Side-chain requirements for an antibody Fv against a HigB family toxin

The target is a HigB family toxin from a type II toxin-antitoxin system of Bacteroidota. The binding site spans several strands, their neighbouring loops and the partly helical C-terminal tail.

Target sequence: MNNIVSLKTLKEHWQRSGRDDSEEQLKAWYHEAKKATWQNPNEVETQYKNASIVGDNRIVFNICGNKYRLVVKVNYKAQWIFIRFVGTHKEYDKIDVTTI

Starting Fv: VH: QVQLQQSDAELVKPGASVKISCKASGYDFSTSTAHWVKQKPEQGLEWIGYIDAQDDEAKYNEKFKGKATLTADKSSSTAYMQLNSLTSEDSAVYFCKMQPISYWGQGTTLTVSS VL: DIVMTQSQKFMSTSLGNRVSVTCKASQNVKNHVAWFQQKPGQSPKTLIYSASKRASGVPDRFTGSGSGTDFTLTINNVQSEDLAEYFCQQHRSSPFTFGGGTKLEIK

Structure prediction before any mutation:
């Protein structure tokens, strides 16, 4: 199982005005990711066909189709997931995803 | 203003060790990842590995395991690369590259001389 | 290891022309390719990440394209300051390997 840092970051996103439509999919993602046993980026892509892998350990997930992006850093050996970004695709286009 | 300042050039004897530093300023180092790259004219660029300042995860190119040790010090905003058991094959310019800013340090020239 | 091949080691062109630098991966790397510019005596500079996204401050005459195994950096309206060596790098799978480089000369 993975330790995810943190659910609070996801809650802060869906509690913002106009973002409550992301709550159910972010909760579903959180539950799936917490139970996952990903050992490498290929296993992530098998489970999430539309995920993008950056630098081995950064993963970009689509949430609510193309509306939101979730970026995490994964420590595969320790089974930790660090949430580095959650926002609209427009906000996402302004960041350097290689090391957030 | 973002800056990456690497330590000065080194001239060392075979068998010695060296520790190259890369000091970041002007941004948040505590969640940054520092990558290290070796450049020799005939061999081009080689990725050595990275150190993630947030969780101290280091990942290495297998060719450099045992040769390089990567660490980070959040209190000084500095990434370090130690190179051990030096030979002439280690003579190169070494770059750090820190993200999220996608900026490269100025390089540190290492010369290993008999 | 994934091998990144830049088949042209040297290219020569004139000011104002369009040039294309190619890079081929030995395995599918999706869009996980970056391009770097290194001018003589300087450290590398990031131009393109994720195959096609320009880094901050990079002129729009630099464009990246491709996916899978075949990637291209296109420089439109070549300027004198574009004299440099250009490298691709994949970050699909460690070790994150570079291409051998392409030196661009301007007549």
């Amino acid at each position: 199982m993975n330790n995810i840092v943190s659910l609070k970051t996801l809650k802060e996103h869906w509690q913002r005005s106009g973002r409550d439509d992301s709550e159910e999919q972010l909760k579903a993602w959180y539950h799936e990711a917490k139970k996952a046993t990903w050992q490498n980026p290929n296993e992530v892509e098998t489970q999430y066909k539309n995920a993008s892998i950056v630098g081995d350990n950064r993963i970009v997930f689509n949430i609510c189709g193309n509306k939101y992006r979730l970026v995490v850093k994964v420590n595969y050996k320790a089974q930790w997931i660090f949430i580095r970004f959650v926002g609209t695709h427009k906000e996402y286009d302004k960041i350097d995803v290689t090391t957030i | 203003q973002v800056q990456l300042q690497q330590s000065d050039a080194e001239l060392v004897k075979p068998g010695a060790s060296v520790k190259i530093s890369c000091k970041a300023s002007g941004y948040d180092f505590s969640t940054s990842t520092a990558h290290w790259v070796k450049q020799k004219p005939e061999q081009g660029l080689e990725w050595i590995g990275y150190i993630d300042a947030q969780d101290d995860e280091a990942k290495y190119n297998e060719k450099f395991k045992g040769k390089a040790t990567l660490t980070a010090d959040k209190s000084s905003s500095t990434a370090y690369m130690q190179l051990n058991s030096l030979t002439s094959e280690d003579s190169a310019v070494y770059f750090c590259k820190m993200q999220p800013i996608s900026y490269w340090g100025q390089g540190t020239t290492l010369t290993v001389s008999s | 290891d994934i091998v990144m091949t830049q088949s042209q080691k040297f290219m020569s062109t004139s000011l104002g022309n369009r040039v294309s630098v190619t890079c081929k991966a030995s395995q599918n790397v999706k869009n996980h390719v970056a391009w770097f510019q290194q001018k003589p005596g300087q450290s590398p500079k990031t131009l393109i990440y994720s195959a096609s996204k320009r880094a901050s401050g990079v002129p729009d005459r630099f464009t990246g394209s491709g996916s899978g195994t075949d990637f291209t950096l296109t420089i439109n309206n070549v300027q004198s300051e574009d004299l440099a060596e250009y490298f691709c790098q994949q970050h699909r799978s460690s070790p994150f390997t570079f291409g051998g480089g392409t030196k661009l000369e301007i007549k």

HC and LC mark the binder's heavy and light chains, each numbered sequentially. In the starting model, HC CDR2 faces target Arg58, Lys73, Phe82 and Arg84, and LC CDR3 meets the target's Gly55–Asp56 loop. HC CDR3, LC Tyr49 and LC Lys53 lie along the target's tail, Asp93 to Ile100. All structures and binding outcomes here come from prediction, and none is measured.

1. HC D55Y with LC F96S is predicted to weaken binding, so the starting design remains the running best. HC Asp55 forms a salt bridge with target Lys73 and rests against Phe82, while LC Phe96 covers target Gly55 and Asp56. The variant cannot be placed reliably, but losing either the charge pair or the aromatic cover could account for the decline.

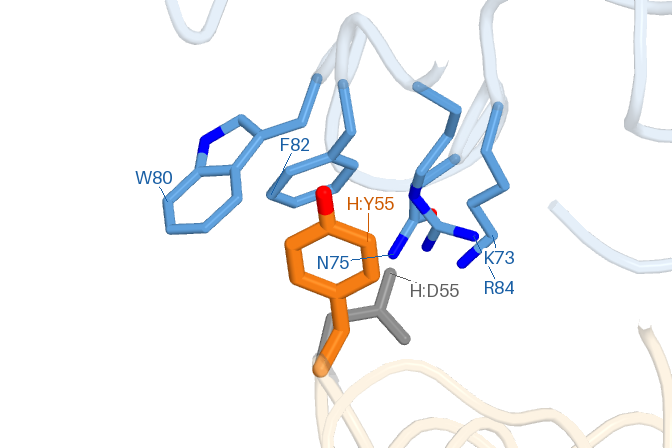
HC D55Y near target Lys73, Asn75 and Phe82, with the old side chain gray, the new one orange and target residues blue. These views use one predicted model apiece and draw its polar contacts as dashes; the discussion ignores those that don't recur across predictions.

2. LC H91G/R92N is predicted to strengthen binding and becomes the running best. LC Gly91 keeps the histidine's backbone hydrogen bond to target Gly55, and LC Asn92 adds another, replacing the arginine's salt bridge to target Glu45. LC His32 gains contact with target Thr98, while HC Thr33 and Glu57 lose hydrogen bonds to target Arg58 and Asn57, respectively. Smaller side chains may let the two backbones pair more closely.

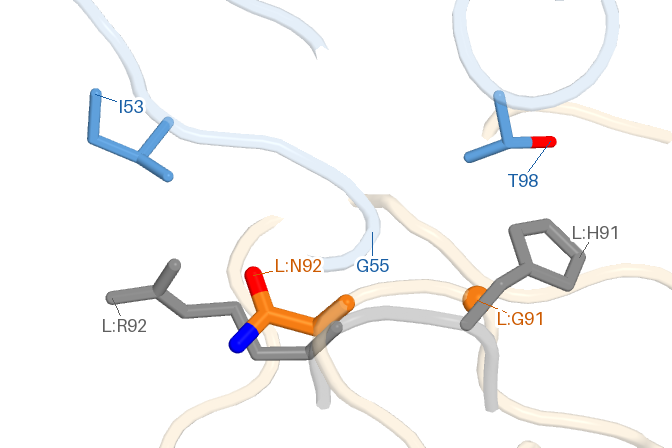
LC H91G/R92N with target Ile53, Gly55 and Thr98.

3. HC T33I/E57L scores far below the running best and is dropped. HC Thr33 only grazes target Arg84, but HC Glu57 pairs with target Lys73, whose charge leucine cannot balance. That loss is a plausible cause, although no dependable model of the variant complex emerges.

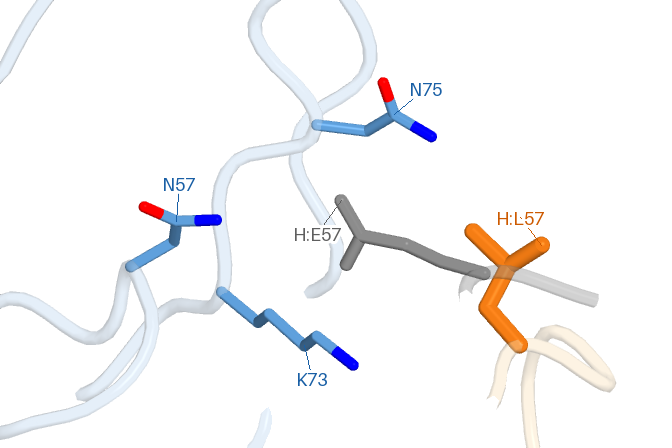
HC E57L with target Asn57, Lys73 and Asn75.

4. HC D52E with LC Y49Q leaves computed binding about level, and the running best stands. HC Asp52 forms salt bridges with target Lys73 and Arg84; the longer glutamate bridges Arg58 and Arg84 and merely contacts Lys73. LC Gln49 exchanges the tyrosine's packing against target Ile95 for a hydrogen bond to Asp96, and LC Lys53 gains one to the target's Ile95 backbone. Gains and losses appear to cancel.

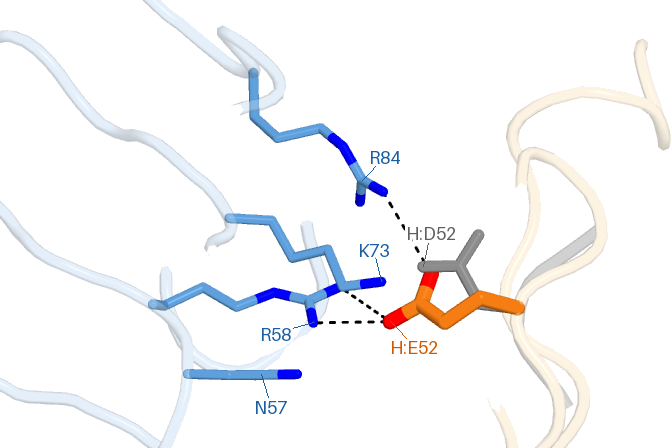
HC D52E among target Arg58, Lys73 and Arg84.

5. With HC Q99T and LC N92T, predicted affinity is lower, and neither mutation is kept. HC Thr99 lies against target Thr99 as the glutamine does. LC Thr92 retains the backbone bond to target Gly55 and adds one to Asp56, and HC Glu57 recovers its bond to target Asn57. These contacts do not explain the decline.

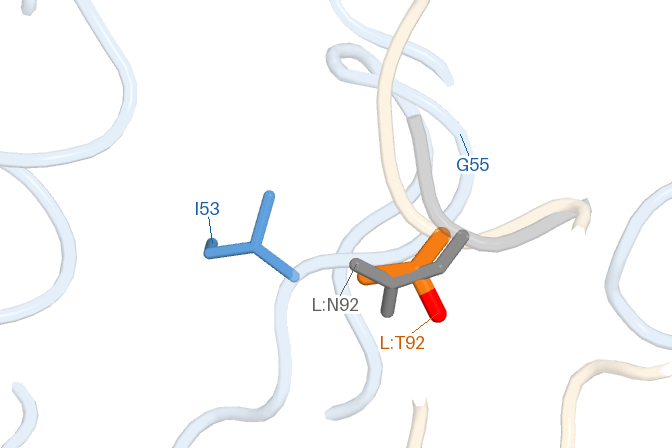
LC N92T beside target Ile53 and Gly55.

6. HC T33F/P100Y is predicted to bind better and is carried forward. Where HC Thr33 only brushes target Arg84, phenylalanine lies against Arg58 and Lys73. HC Tyr100 packs against target Ile95, replacing the proline's marginal contact with the end of the tail. Aromatic rings suit both long basic side chains and aliphatic surfaces, so either mutation may help by filling loosely occupied space.

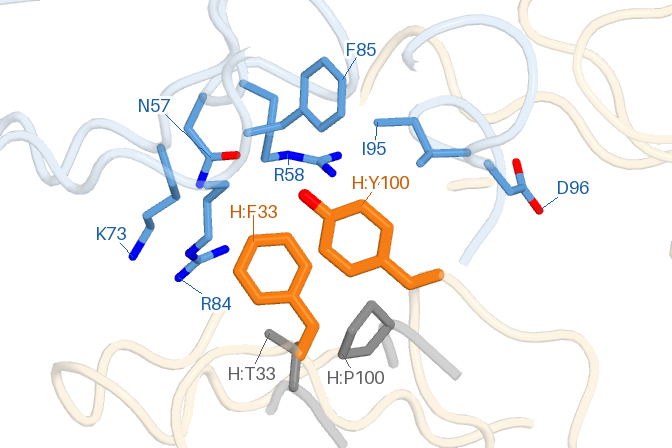
HC T33F/P100Y with target Arg58, Lys73, Arg84 and Ile95.

7. HC M98T with LC K30W/A34M sends computed binding sharply down, and the variant is set aside. LC Lys30 hydrogen-bonds to the backbone of target Ile53, whereas HC Met98 and LC Ala34 make no consistent target contact. With no trustworthy placement of the variant, loss of that bond cannot be distinguished from disturbed packing within the Fv.

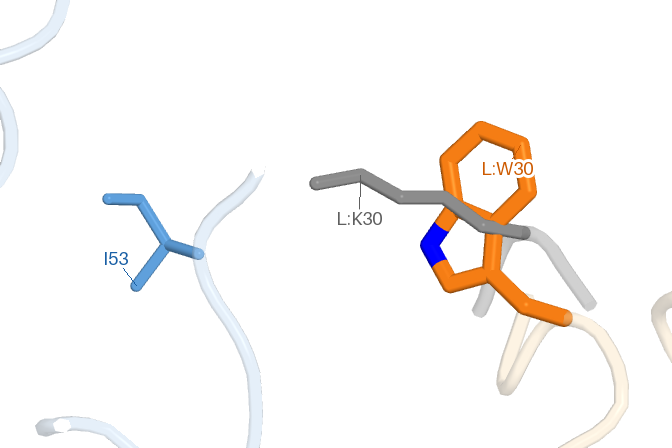
LC K30W beside target Ile53.

8. HC T31P/K97L with LC F96P is predicted to bind far worse and is not kept. HC Thr31 and Lys97 lightly touch target Arg84 and Thr99, respectively, and LC Phe96 covers target Gly55. The new contacts are uncertain. Proline restricts the backbone and lacks an amide hydrogen, so distorted loops may compound the loss of the ring.

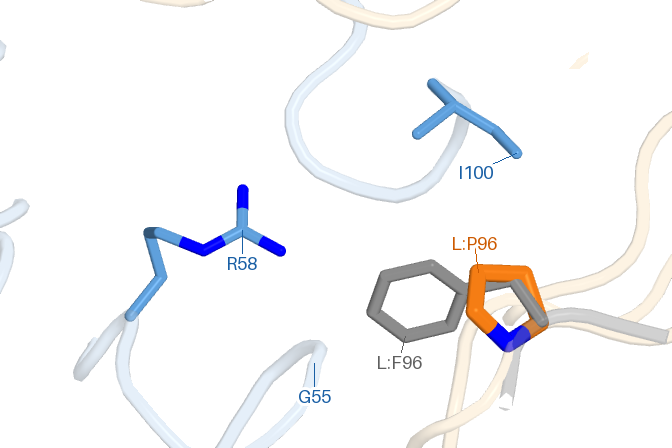
LC F96P with target Gly55, Arg58 and Ile100.

9. LC S94N/F96S gives a much lower predicted affinity, leaving the running best unchanged. LC Ser94 hydrogen-bonds to target Asp56 through both backbone and side chain, beside LC Phe96 on target Gly55. The variant has no reliable binding geometry. Each replacement of LC Phe96 so far accompanies a decline, suggesting that its ring matters against the exposed glycine backbone, though other mutations are always present.

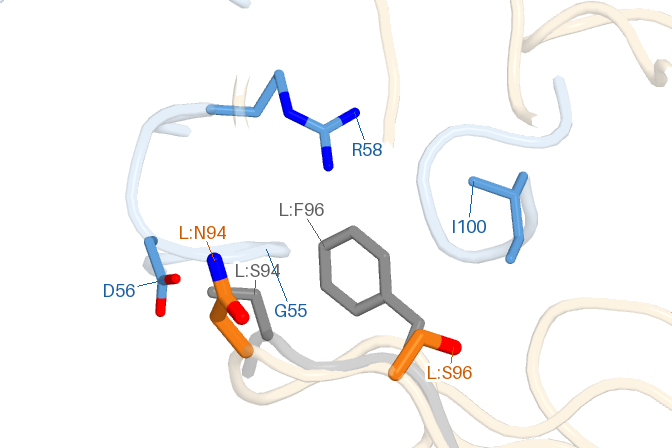
LC S94N/F96S with target Gly55, Asp56 and Arg58.

10. With HC T31R/Q99S/I101V, computed binding goes up, giving a new running best. The original residues make little or no target contact, and HC Arg31 and Val101 touch only lightly. The clearer change is in the main chain: the backbones of HC Phe33, Ser99 and Tyr100 now hydrogen-bond to target Thr99, and HC Tyr100 also pairs with the backbone of target Asp96. The smaller CDR3 side chains may let the tail settle closer.

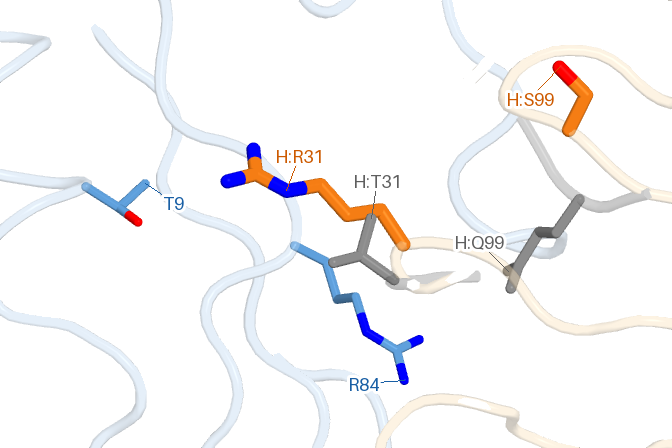
HC T31R/Q99S with target Thr9 and Arg84.

11. HC Q54L with LC S93R is predicted to weaken binding greatly and is discarded. HC Leu54 still contacts target Phe82 but cannot make the glutamine's hydrogen bond to Arg84. LC Arg93 trades the serine's faint loop contact for a salt bridge with target Glu45, and LC Lys53 gains a bond to the target's Asp93 backbone. However, HC Phe33 and Ser99 lose their backbone bonds to target Thr99, as does HC Tyr100 to target Asp96. These losses seem to outweigh the new charge pair.

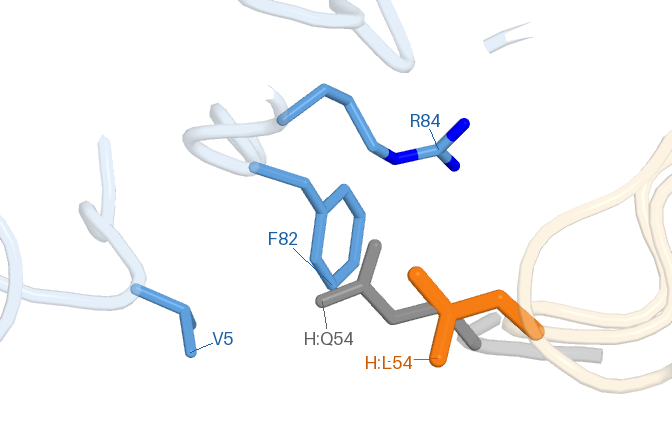
HC Q54L with target Val5, Phe82 and Arg84.

12. HC F33W/E57W scores far below the running best, which is retained. HC Phe33 sits against target Arg58, Lys73 and Ile100, and HC Glu57 balances target Lys73. The variant cannot be modelled convincingly in complex. Tryptophan may be too bulky, but, as in trial 3, loss of the acid is also a candidate.

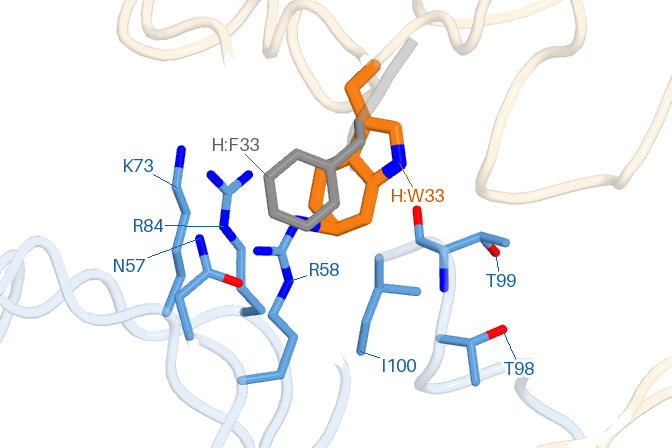
HC F33W among target Arg58, Lys73, Thr99 and Ile100.

13. For HC F33G/D52P, predicted affinity is far lower, and both mutations are dropped. Glycine removes the ring that meets target Arg58, Lys73 and Ile100, and proline removes the carboxylate bridging Lys73 and Arg84. Although the resulting arrangement is unresolved, the basic patch presumably loses both packing and charge compensation.

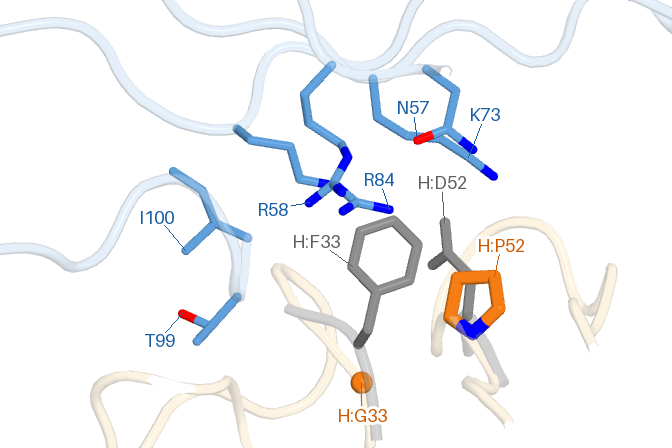
HC F33G/D52P with target Arg58, Lys73, Arg84 and Ile100.

14. HC F33S with LC Y49F/S94A is predicted to bind much worse and is not adopted. HC Ser33 hydrogen-bonds to target Arg58 but gives up the ring's packing and the backbone bond to target Thr99. LC Phe49 still lies along target Lys94 to Asp96, without the tyrosine's bonds to the Asp93 and Lys94 backbone. LC Ala94 loses the serine's bonds to target Asp56. Any of these losses could contribute, and a new bond from HC Arg31 to the backbone of target Ile83 evidently does not compensate.

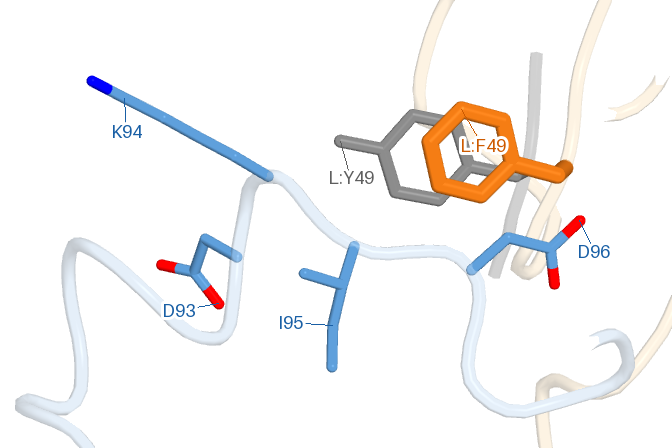
LC Y49F along target Asp93, Lys94, Ile95 and Asp96.

15. HC S30T/A53P scores above the running best and replaces it. Neither original residue contacts the target consistently. HC Thr30 just reaches target Arg84, HC Pro53 makes no lasting contact, and HC Tyr100 loses its packing against target Ile100. The contacts do not account for the gain, though proline might steady the loop between HC Asp52 and Gln54.

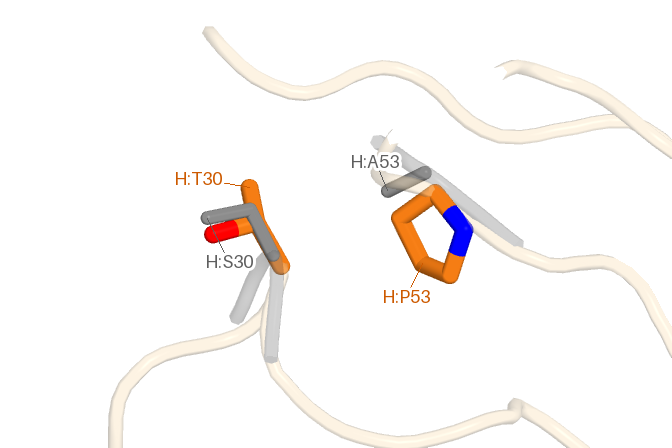
HC S30T/A53P, with no target residue near enough to be drawn.

The design from trial 15 is the overall best, carrying HC S30T/T31R/T33F/A53P/Q99S/P100Y/I101V and LC H91G/R92N. It is predicted to bind far better than the starting Fv, and its interface is modelled with confidence.

Final Fv: VH: QVQLQQSDAELVKPGASVKISCKASGYDFTRSFAHWVKQKPEQGLEWIGYIDPQDDEAKYNEKFKGKATLTADKSSSTAYMQLNSLTSEDSAVYFCKMSYVSYWGQGTTLTVSS VL: DIVMTQSQKFMSTSLGNRVSVTCKASQNVKNHVAWFQQKPGQSPKTLIYSASKRASGVPDRFTGSGSGTDFTLTINNVQSEDLAEYFCQQGNSSPFTFGGGTKLEIK

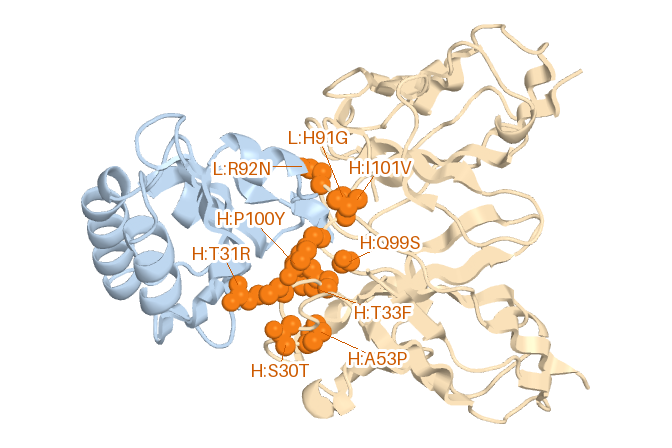
The final complex, with the target pale blue, the binder pale orange and side chains that differ from the start as orange spheres.

Because every trial combines mutations, preferences at single positions remain inferences. At the target's basic patch, the predictions favor acids at HC 52, 55 and 57 around Lys73 and Arg84, with glutamate apparently tolerated at HC 52. They also favor a hydrogen-bonding glutamine at HC 54, and phenylalanine at HC 33 against target Arg58, Lys73 and Ile100. HC Thr30, Arg31 and Pro53 flank these contacts in the best design.

At the target's loop and tail, the predictions favor close backbone pairing with aromatic rings alongside. LC Gly91, Asn92, Ser94 and Phe96 suit target Gly55 and Asp56. Small residues at HC 99 and 101, on either side of HC Tyr100, suit the tail, supported by LC Tyr49 and by LC Lys53 opposite target Asp93. The predictions disfavor replacing the acids or glutamine of HC CDR2 with hydrophobic residues, exchanging HC Phe33 or LC Phe96, and giving up backbone hydrogen bonds for an outlying salt bridge.